The starting design is a 125-residue nanobody that sits against a helix and neighbouring loop of the prophage antirepressor from Rickettsia hoogstraalii.

Starting design: DVQLVESGGGSVQAGGSLRLSCAASGKNFSTLIMGWFRQAPGKEREGVAAGSFKRGKTYYADSVKGRFTVSLDNAENTVYLQMNSLKPEDTALYYCAALVIEVDDNGEEDFNFYWGQGTQVTVSS

Target: MEQNKLVVFGSKKIRRIWHAEEWYFSVVDIVEALTDSPTPRQYWGKVKQREFIDLQLSPIWIQLKLEAADGKKYATDCANTESLFRIIQSIPSPKAEPFKRWLAKVAEPRGTPLKY

Folding the sequences together gives this model.
């Protein structure tokens, strides 16, 4: 079942996909929304490197195909709500608490208004 | 795309040794970190050992320090795990993992993480 694929936090669009009976969100889009980084892909890469070095990396994201701006689908690191709360702990941002509250609302099952 | 190919798993009696290897292959990539994770039935996957290709530093879980040795071959993008003094508790599916830098079609660098399919290690008492 295909449902709303875009949600908004602040002024940033975040891609999501319904998978295995829950919402999964693009991690890079969340990194962009939480940080001022001009290179959120590289930022996310460095978060992954730090987690690997600490031997604490568990498989908390999966690759799912999401539509990009060119209309094609690409394998994209995606995480569900539980995994996102763990990932956010590795991303220092003053937006973290508002983001957690936003995430709890947009991750609710179908029937909750998610966009204007 | 990068592929990881593990080998070296098998069955051994407690106190024995095994050596795992894993090679990364693909186009337009460079390897930052390679390492080993394991998952026993009914447990979460846990990190075992890793090595940094740029600095050559190695990292170990406390449960394997002094028994396992990770080593790297920079020229072959390969990581090895020498497992000595094996215990039944070491029985698990062992996964190779790699963090690499890939250059996409726009010339931008991406940090991508890959898992191997896993190789079984069984240590009988």
């Amino acid at each position: 079942m295909e449902q709303n694929k875009l949600v908004v936090f602040g002024s940033k669009k975040i891609r999501r996909i319904w998978h295995a009976e829950e919402w999964y969100f693009s991690v890079v889009d969340i990194v962009e929304a939480l940080t001022d980084s001009p290179t959120p892909r590289q930022y996310w890469g460095k978060v992954k490197q730090r987690e690997f070095i600490d031997l604490q990396l568990s498989p908390i994201w999966i690759q799912l195909k999401l539509e990009a701006a060119d209309g094609k689908k690409y394998a994209t690191d995606c995480a569900n709500t539980e995994s996102l709360f763990r990932i956010i702990q590795s991303i220092p941002s003053p937006k973290a608490e508002p983001f957690k509250r936003w995430l709890a609302k947009v991750a609710e099952p179908r029937g909750t208004p998610l966009k204007y | 795309d990068v592929q990881l190919v593990e080998s070296g798993g098998g069955s051994v009696q407690a106190g024995g040794s095994l050596r795992l290897s894993c090679a990364a292959s693909g186009k337009n990539f460079s390897t930052l970190i390679m390492g080993w994770f394991r998952q026993a039935p009914g447990k979460e996957r846990e990190g075992v050992a890793a090595g940094s290709f740029k600095r050559g530093k190695t990292y170990y879980a406390d449960s394997v320090k002094g028994r396992f040795t990770v080593s790297l071959d920079n020229a072959e993008n390969t990581v090895y795990l020498q497992m000595n003094s094996l215990k039944p508790e070491d029985t698990a599916l062992y996964y190779c993992a790699a963090l690499v830098i890939e250059v996409d079609d726009n010339g931008e660098e991406d940090f991508n993480f890959y898992w191997g399919q896993g190789t079984q290690v069984t240590v009988s008492s």

Numbering is sequential along each chain and follows no antibody scheme. Binder residues Ile33, Phe37, Ala50, Ala97, Leu99 and Phe113 gather around target Phe52, while Asp104 and Asp110 of CDR3 form salt bridges with target Arg41. All structures and binding effects here come from computation rather than experiment.

Round 1 puts aspartate in place of Ser52 in CDR2 and arginine in place of Asn106 in CDR3; neither original residue touches the target steadily. In this variant, the predicted interaction is greatly strengthened, and it becomes the current lead. Asp52 grazes target Gln49 and Ile53, while Arg106 lies against target Tyr74 despite the nearby positive charge of target Arg41. Arginine's reach may extend the interface, but either substitution could be responsible.

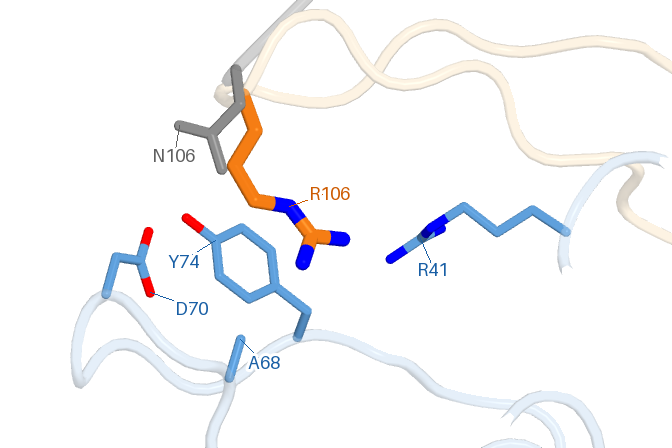
Arginine (orange) in place of Asn106 (gray), with target Arg41, Asp70 and Tyr74 in blue and the old binder laid onto the new pose. Each close-up shows one of several predicted models, with close polar atoms joined by dashes; a bond that most other predictions lack is treated as absent in the text.

Round 2 tries valine in place of CDR2 Tyr59, which touches target Ile53, and tryptophan in place of CDR3 Phe111, which covers target Gly45 and makes a backbone hydrogen bond to target Lys48. Where these substitutions are made, predicted affinity is roughly preserved, and the lead stands. The old contacts persist, with Val59 adding target Leu55 and Trp111 adding target Lys46 and Gln49. The effects may be small or may cancel.

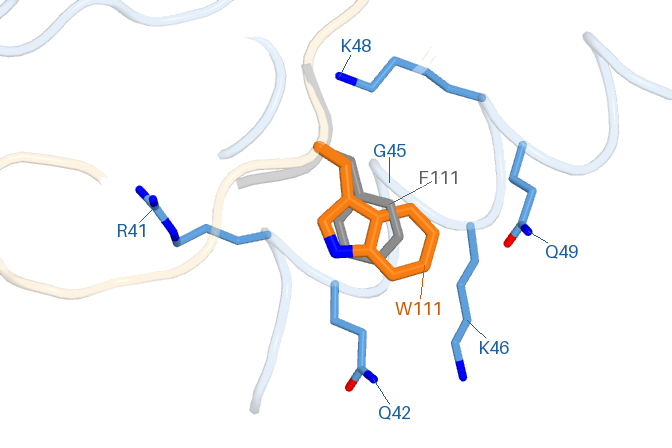
Tryptophan in place of Phe111, with target Gly45, Lys46, Lys48 and Gln49.

Round 3 puts tryptophan in place of Arg106, the partner of target Tyr74, and phenylalanine in place of CDR3 Asn112, which grazes target Lys48 and Gln63. If the binder takes on both, its engagement is expected to be severely impaired. Trp106 meets target Ala68 instead, Phe112 finds no steady partner, and binder Phe111 loses its backbone hydrogen bond. The new rings may unsettle the loop.

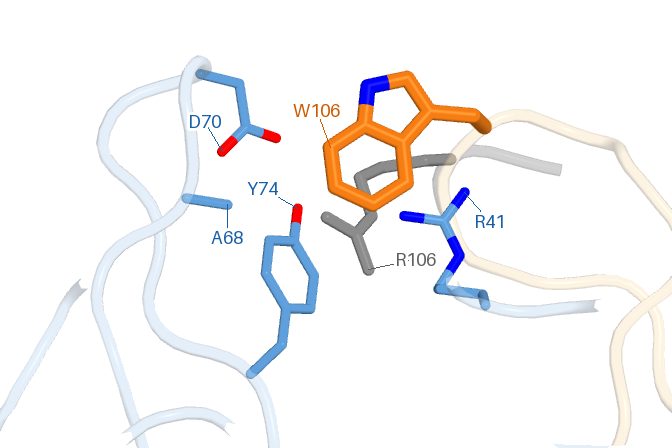
Tryptophan in place of Arg106, with target Arg41, Ala68, Asp70 and Tyr74.

Round 4 introduces glutamine in place of Asp52, which brushes target Gln49 and Ile53, and asparagine in place of Arg106, which rests on target Tyr74. The variant's computed affinity is far lower than the current lead's. Gln52 packs against target Ile53, but Asn106 makes no lasting contact. Losing arginine's reach, or either charge, could account for this.

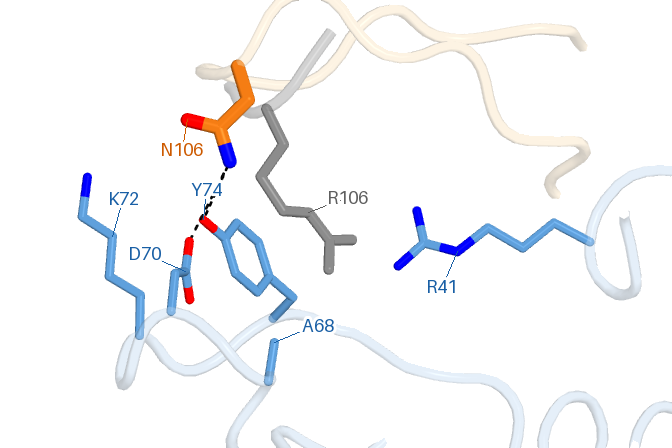
Asparagine in place of Arg106, with target Arg41, Asp70 and Tyr74.

Round 5 tests threonine in place of CDR3 Glu108, which leans on target Arg41, and isoleucine in place of Phe111, at target Gly45 and Lys48. With these substitutions, the binder is predicted to bind about as tightly, and the lead is unchanged. Both new residues keep those contacts, and binder Leu32 reaches target Gln49. A backbone hydrogen bond needs no particular side chain, which may explain part of the tolerance.

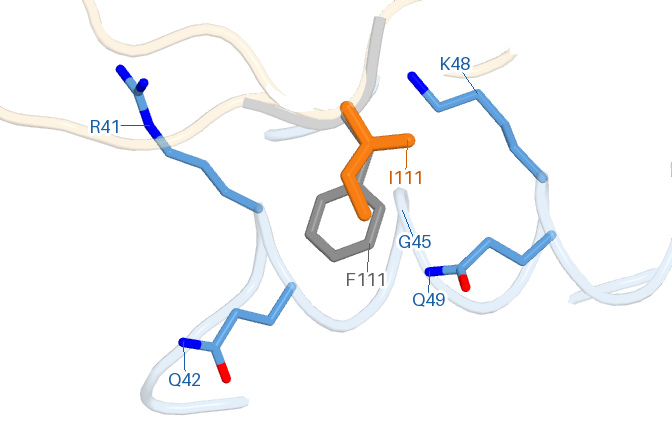
Isoleucine in place of Phe111, with target Gly45, Lys48 and Gln49.

Round 6 puts tryptophan in place of Glu108, beside target Arg41, and tyrosine in place of CDR3 Phe113, which touches target Phe52, Leu57 and Pro59. In this variant, the modelled interaction is essentially preserved, and the lead stands. Trp108 stays on Arg41. Tyr113 trades target Pro59 for Trp61 and meets target Lys48, hydrogen-bonding to its backbone. Binder Phe37 and Trp115 also gain contacts, yet these additions bring no evident benefit.

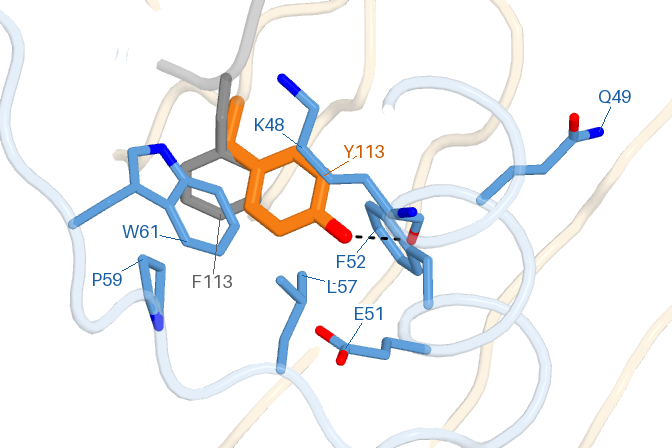
Tyrosine in place of Phe113, with target Lys48, Phe52, Leu57 and Trp61.

Round 7 brings leucine in place of CDR1 Ile33, which contacts target Gln49, Phe52 and Ile53, and glycine in place of Arg106, at target Tyr74. If the binder adopts these, its engagement is predicted to be impaired. Leu33 keeps the same partners and binder Leu32 gains target Gln49, but Gly106 holds nothing steadily. The missing arginine side chain is a plausible cause, though it is not isolated.

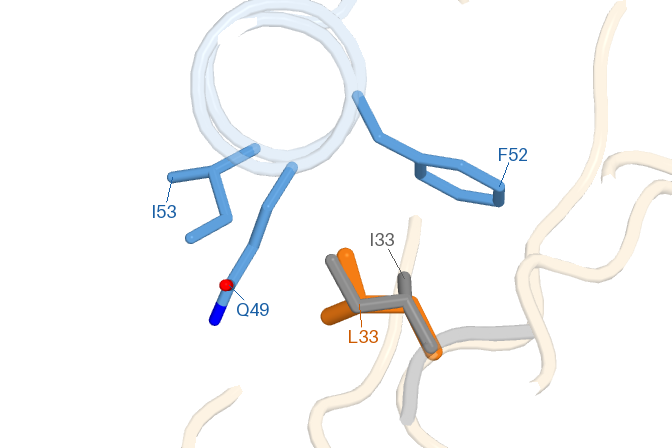
Leucine in place of Ile33, with target Gln49, Phe52 and Ile53.

Round 8 alters CDR1, with isoleucine in place of Leu32, which has no stable contact, and valine in place of Ile33, on target Gln49, Phe52 and Ile53. The variant's predicted affinity is higher, and it becomes the current lead. Ile32 now rests on target Gln49, while the smaller Val33 retains its predecessor's partners. Together, these beta-branched side chains may fit the helix more comfortably.

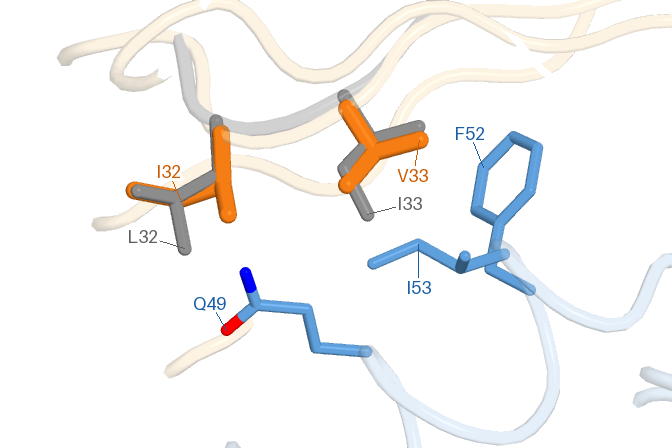
Isoleucine in place of Leu32 and valine in place of Ile33, with target Gln49, Phe52 and Ile53.

Round 9 puts leucine in place of Phe111, now at target Gln42, Gly45 and Lys48, and tyrosine in place of Phe113, at target Phe52, Leu57 and Pro59. With this pair, the binder is predicted to bind much less tightly. Leu111 loses Gln42 but has the contacts isoleucine had in round 5, and Tyr113 repeats those of round 6. Both rounds were about neutral, so the contacts do not explain this drop.

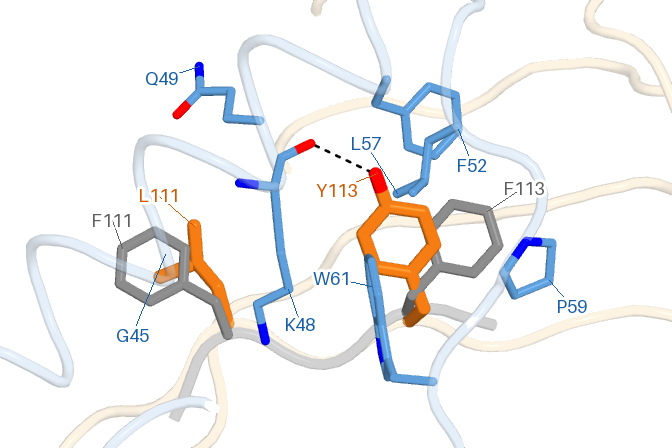
Leucine in place of Phe111 and tyrosine in place of Phe113, with target Gly45, Lys48 and Phe52.

Round 10 tries isoleucine in place of Tyr59, on target Ile53, and arginine in place of Asn112, which skims target Lys48 and Gln63. Where these substitutions are made, computed affinity falls. Ile59 adds target Leu55, and Arg112 makes only glancing contacts. Binder Phe113 gains target Trp61, and a salt bridge to target Arg41 passes from binder Asp110 to Glu108. The added positive charge may rearrange this acidic loop.

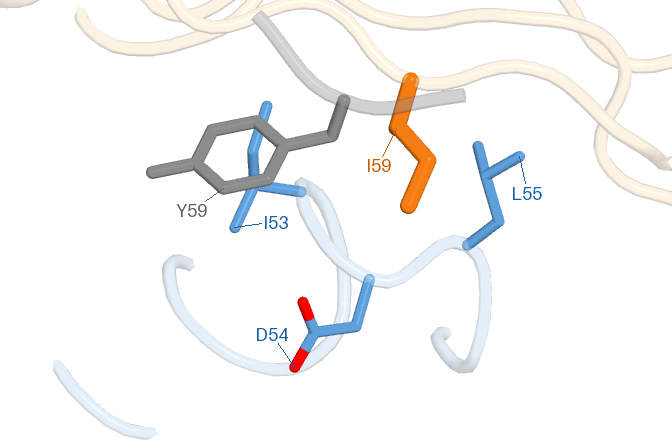
Isoleucine in place of Tyr59, with target Ile53, Asp54 and Leu55.

Round 11 puts tryptophan in place of CDR3 Glu109, which grazes target Arg41, and glutamate in place of Asp110, which forms a salt bridge with it. If the binder takes on both, its engagement is expected to suffer greatly. Neither new residue holds the target, and the pose shifts. Negative charge alone seems insufficient: the longer acid or its bulky neighbour may spoil the bridge's geometry.

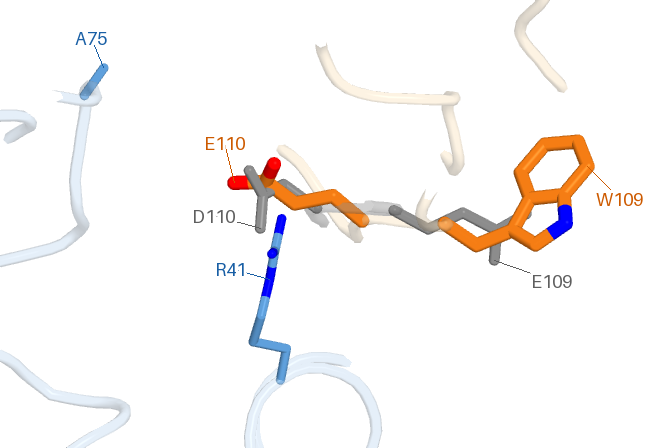
Tryptophan in place of Glu109 and glutamate in place of Asp110, with target Arg41 and Ala75.

Round 12 introduces isoleucine in place of Val33, at target Gln49, Phe52 and Ile53, and tyrosine in place of CDR3 Ala97, also on Phe52. The variant's modelled affinity is far below the current lead's. Tyr97 meets target Gln56 instead, and binder residues Ile33, Leu99 and Phe113 lose target Ile53, Phe52 and Leu57, respectively. Since isoleucine made its full contacts earlier, crowding by tyrosine seems the likelier cause.

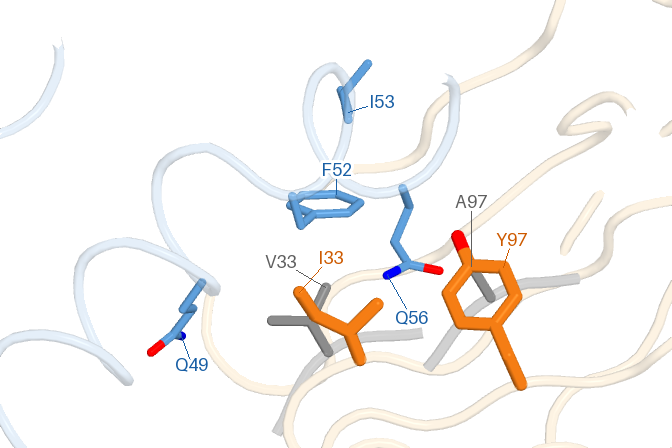
Isoleucine in place of Val33 and tyrosine in place of Ala97, with target Phe52, Ile53 and Gln56.

Round 13 restores serine in place of Asp52, which now hydrogen-bonds to target Gln49, and asparagine in place of Arg106, on target Tyr74. With these reversions, the binder is predicted to bind far less tightly. Neither residue keeps a steady contact, and gains elsewhere, including a bridge from binder Glu108 to target Arg41, apparently fail to compensate. This echoes round 1 without separating the pair.

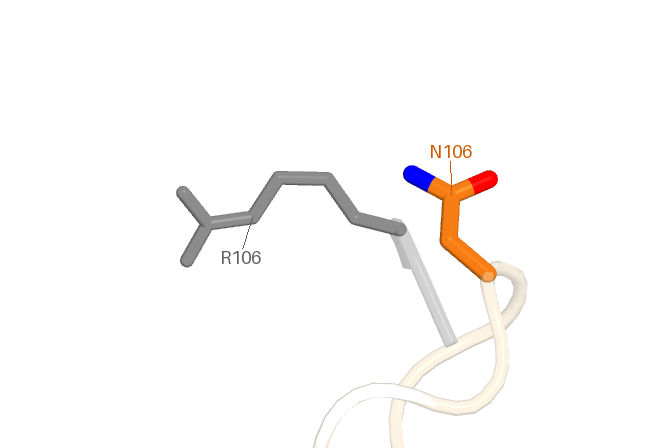
Asparagine in place of Arg106, with the old binder laid onto the new pose.

Round 14 puts threonine in place of CDR2 Arg55, which has no steady partner, and glycine in place of Phe113, on target Phe52, Leu57 and Pro59. In this variant, the predicted interaction is weakened. Neither new residue engages the target, and glycine, lacking a side chain, probably leaves that hydrophobic patch uncovered.

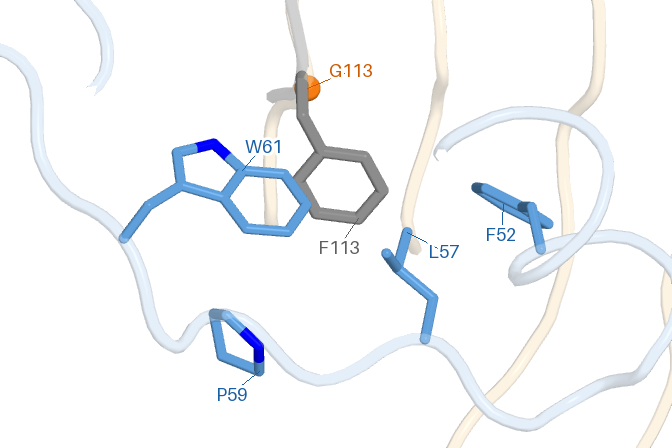
Glycine in place of Phe113, with target Phe52, Leu57, Pro59 and Trp61.

Round 15 tests tyrosine in place of both Arg106, on target Tyr74, and Glu108, on target Arg41. Where both substitutions are made, predicted affinity declines. Tyr106 touches target Ala68, Asp70 and Tyr74 and hydrogen-bonds to Asp70, whereas Tyr108 only brushes Arg41. Contact with Tyr74 is thus no guarantee; the original charges may better complement the target's Asp70 and Arg41.

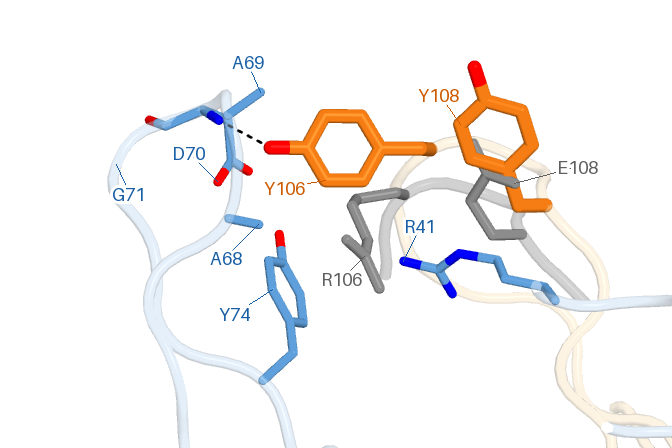
Tyrosine in place of Arg106 and Glu108, with target Arg41, Ala68, Asp70 and Tyr74.

Round 16 puts tryptophan in place of Phe111, at target Gln42, Gly45 and Lys48, and leucine in place of Phe113, at target Phe52, Leu57 and Pro59. If the binder takes on both, its engagement is expected to be enhanced, and this variant becomes the current lead. Trp111 spans target Gly45, Lys46 and Gln49 and keeps the backbone hydrogen bond, while Leu113 exchanges target Pro59 for Trp61. Binder Phe37, Asp104 and Arg106 gain target Leu57, Tyr74 and Asp70, respectively. A broad ring may suit the flat surface at Gly45, but tryptophan brought no net gain in round 2, so its context probably matters.

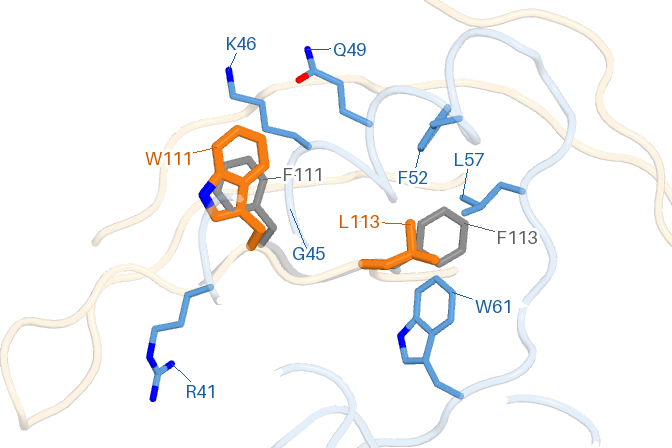
Tryptophan in place of Phe111 and leucine in place of Phe113, with target Gly45, Gln49, Phe52 and Trp61.

Round 17 brings tyrosine in place of CDR1 Gly35, which grazes target Phe52, and glycine in place of Asp52, now lightly touching target Gln49. The variant's computed affinity is far lower than the current lead's. It cannot be placed reliably on the target, so its contacts are unknown. Tyrosine might occupy space that target Phe52 needs, though losing the aspartate could also matter.

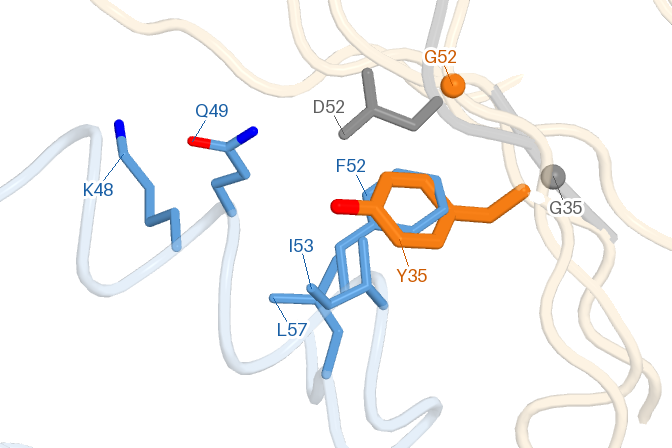
Tyrosine in place of Gly35 and glycine in place of Asp52, laid onto the earlier design's pose, with target Gln49 and Phe52.

Round 18 puts threonine in place of CDR2 Ala50, on target Phe52, and tyrosine in place of CDR3 Leu99, on target Lys48, Gln49 and Phe52. With these substitutions, the binder is predicted to bind much less tightly. Thr50 and Tyr99 hydrogen-bond to the target backbone at Ile53 and Gly45, respectively, but binder Asp104 loses target Tyr74 and Arg106 loses target Asp70. Larger, more polar residues in the hydrophobic centre may displace the outer part of CDR3.

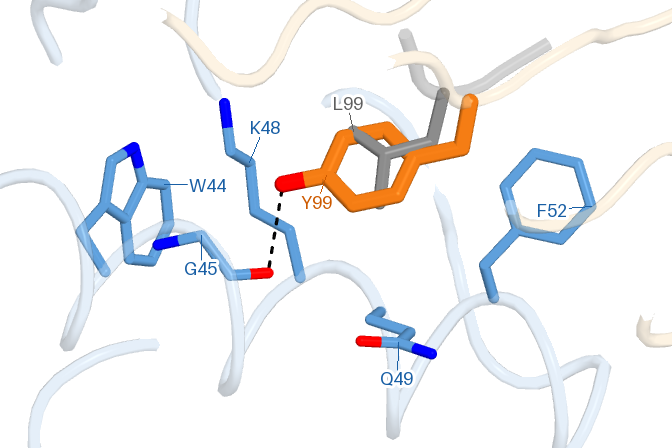
Tyrosine in place of Leu99, with target Gly45, Lys48, Gln49 and Phe52.

The best design overall is that of round 16, which carries Ile32, Val33, Asp52, Arg106, Trp111 and Leu113. Its interface is modelled with confidence, and it is predicted to bind far better than the start.

Final design: DVQLVESGGGSVQAGGSLRLSCAASGKNFSTIVMGWFRQAPGKEREGVAAGDFKRGKTYYADSVKGRFTVSLDNAENTVYLQMNSLKPEDTALYYCAALVIEVDDRGEEDWNLYWGQGTQVTVSS

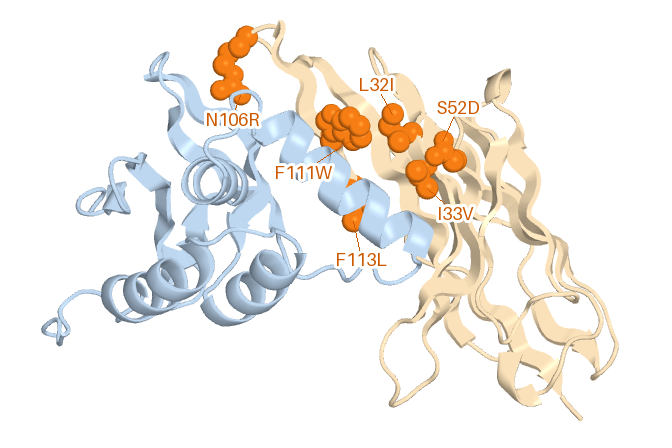
The final complex, with the target pale blue, the binder pale orange and side chains that differ from the start as orange spheres.

The predictions favor a binder that surrounds target Phe52 and Leu57 with closely fitting nonpolar residues: Val33, Phe37, Leu99 and Leu113, with small residues at positions 35, 50 and 97. Along the helix, they favor binder Ile32 against target Gln49 and, in company with Leu113, a broad Trp111 over target Gly45 that keeps its backbone hydrogen bond to target Lys48. At the polar edges, they favor binder Asp110 bridging to target Arg41, and the pairing of binder Asp52 with Arg106, whose long, positive side chain reaches target Asp70 and Tyr74.

They disfavor added bulk around target Phe52, removal of the side chain at binder position 113, replacement of binder Arg106, and loop changes that break the Asp110 bridge. Extra contacts or hydrogen bonds alone do not ensure better predicted binding. Because every substitution is tested with another, these preferences are firmer for combinations than for single residues.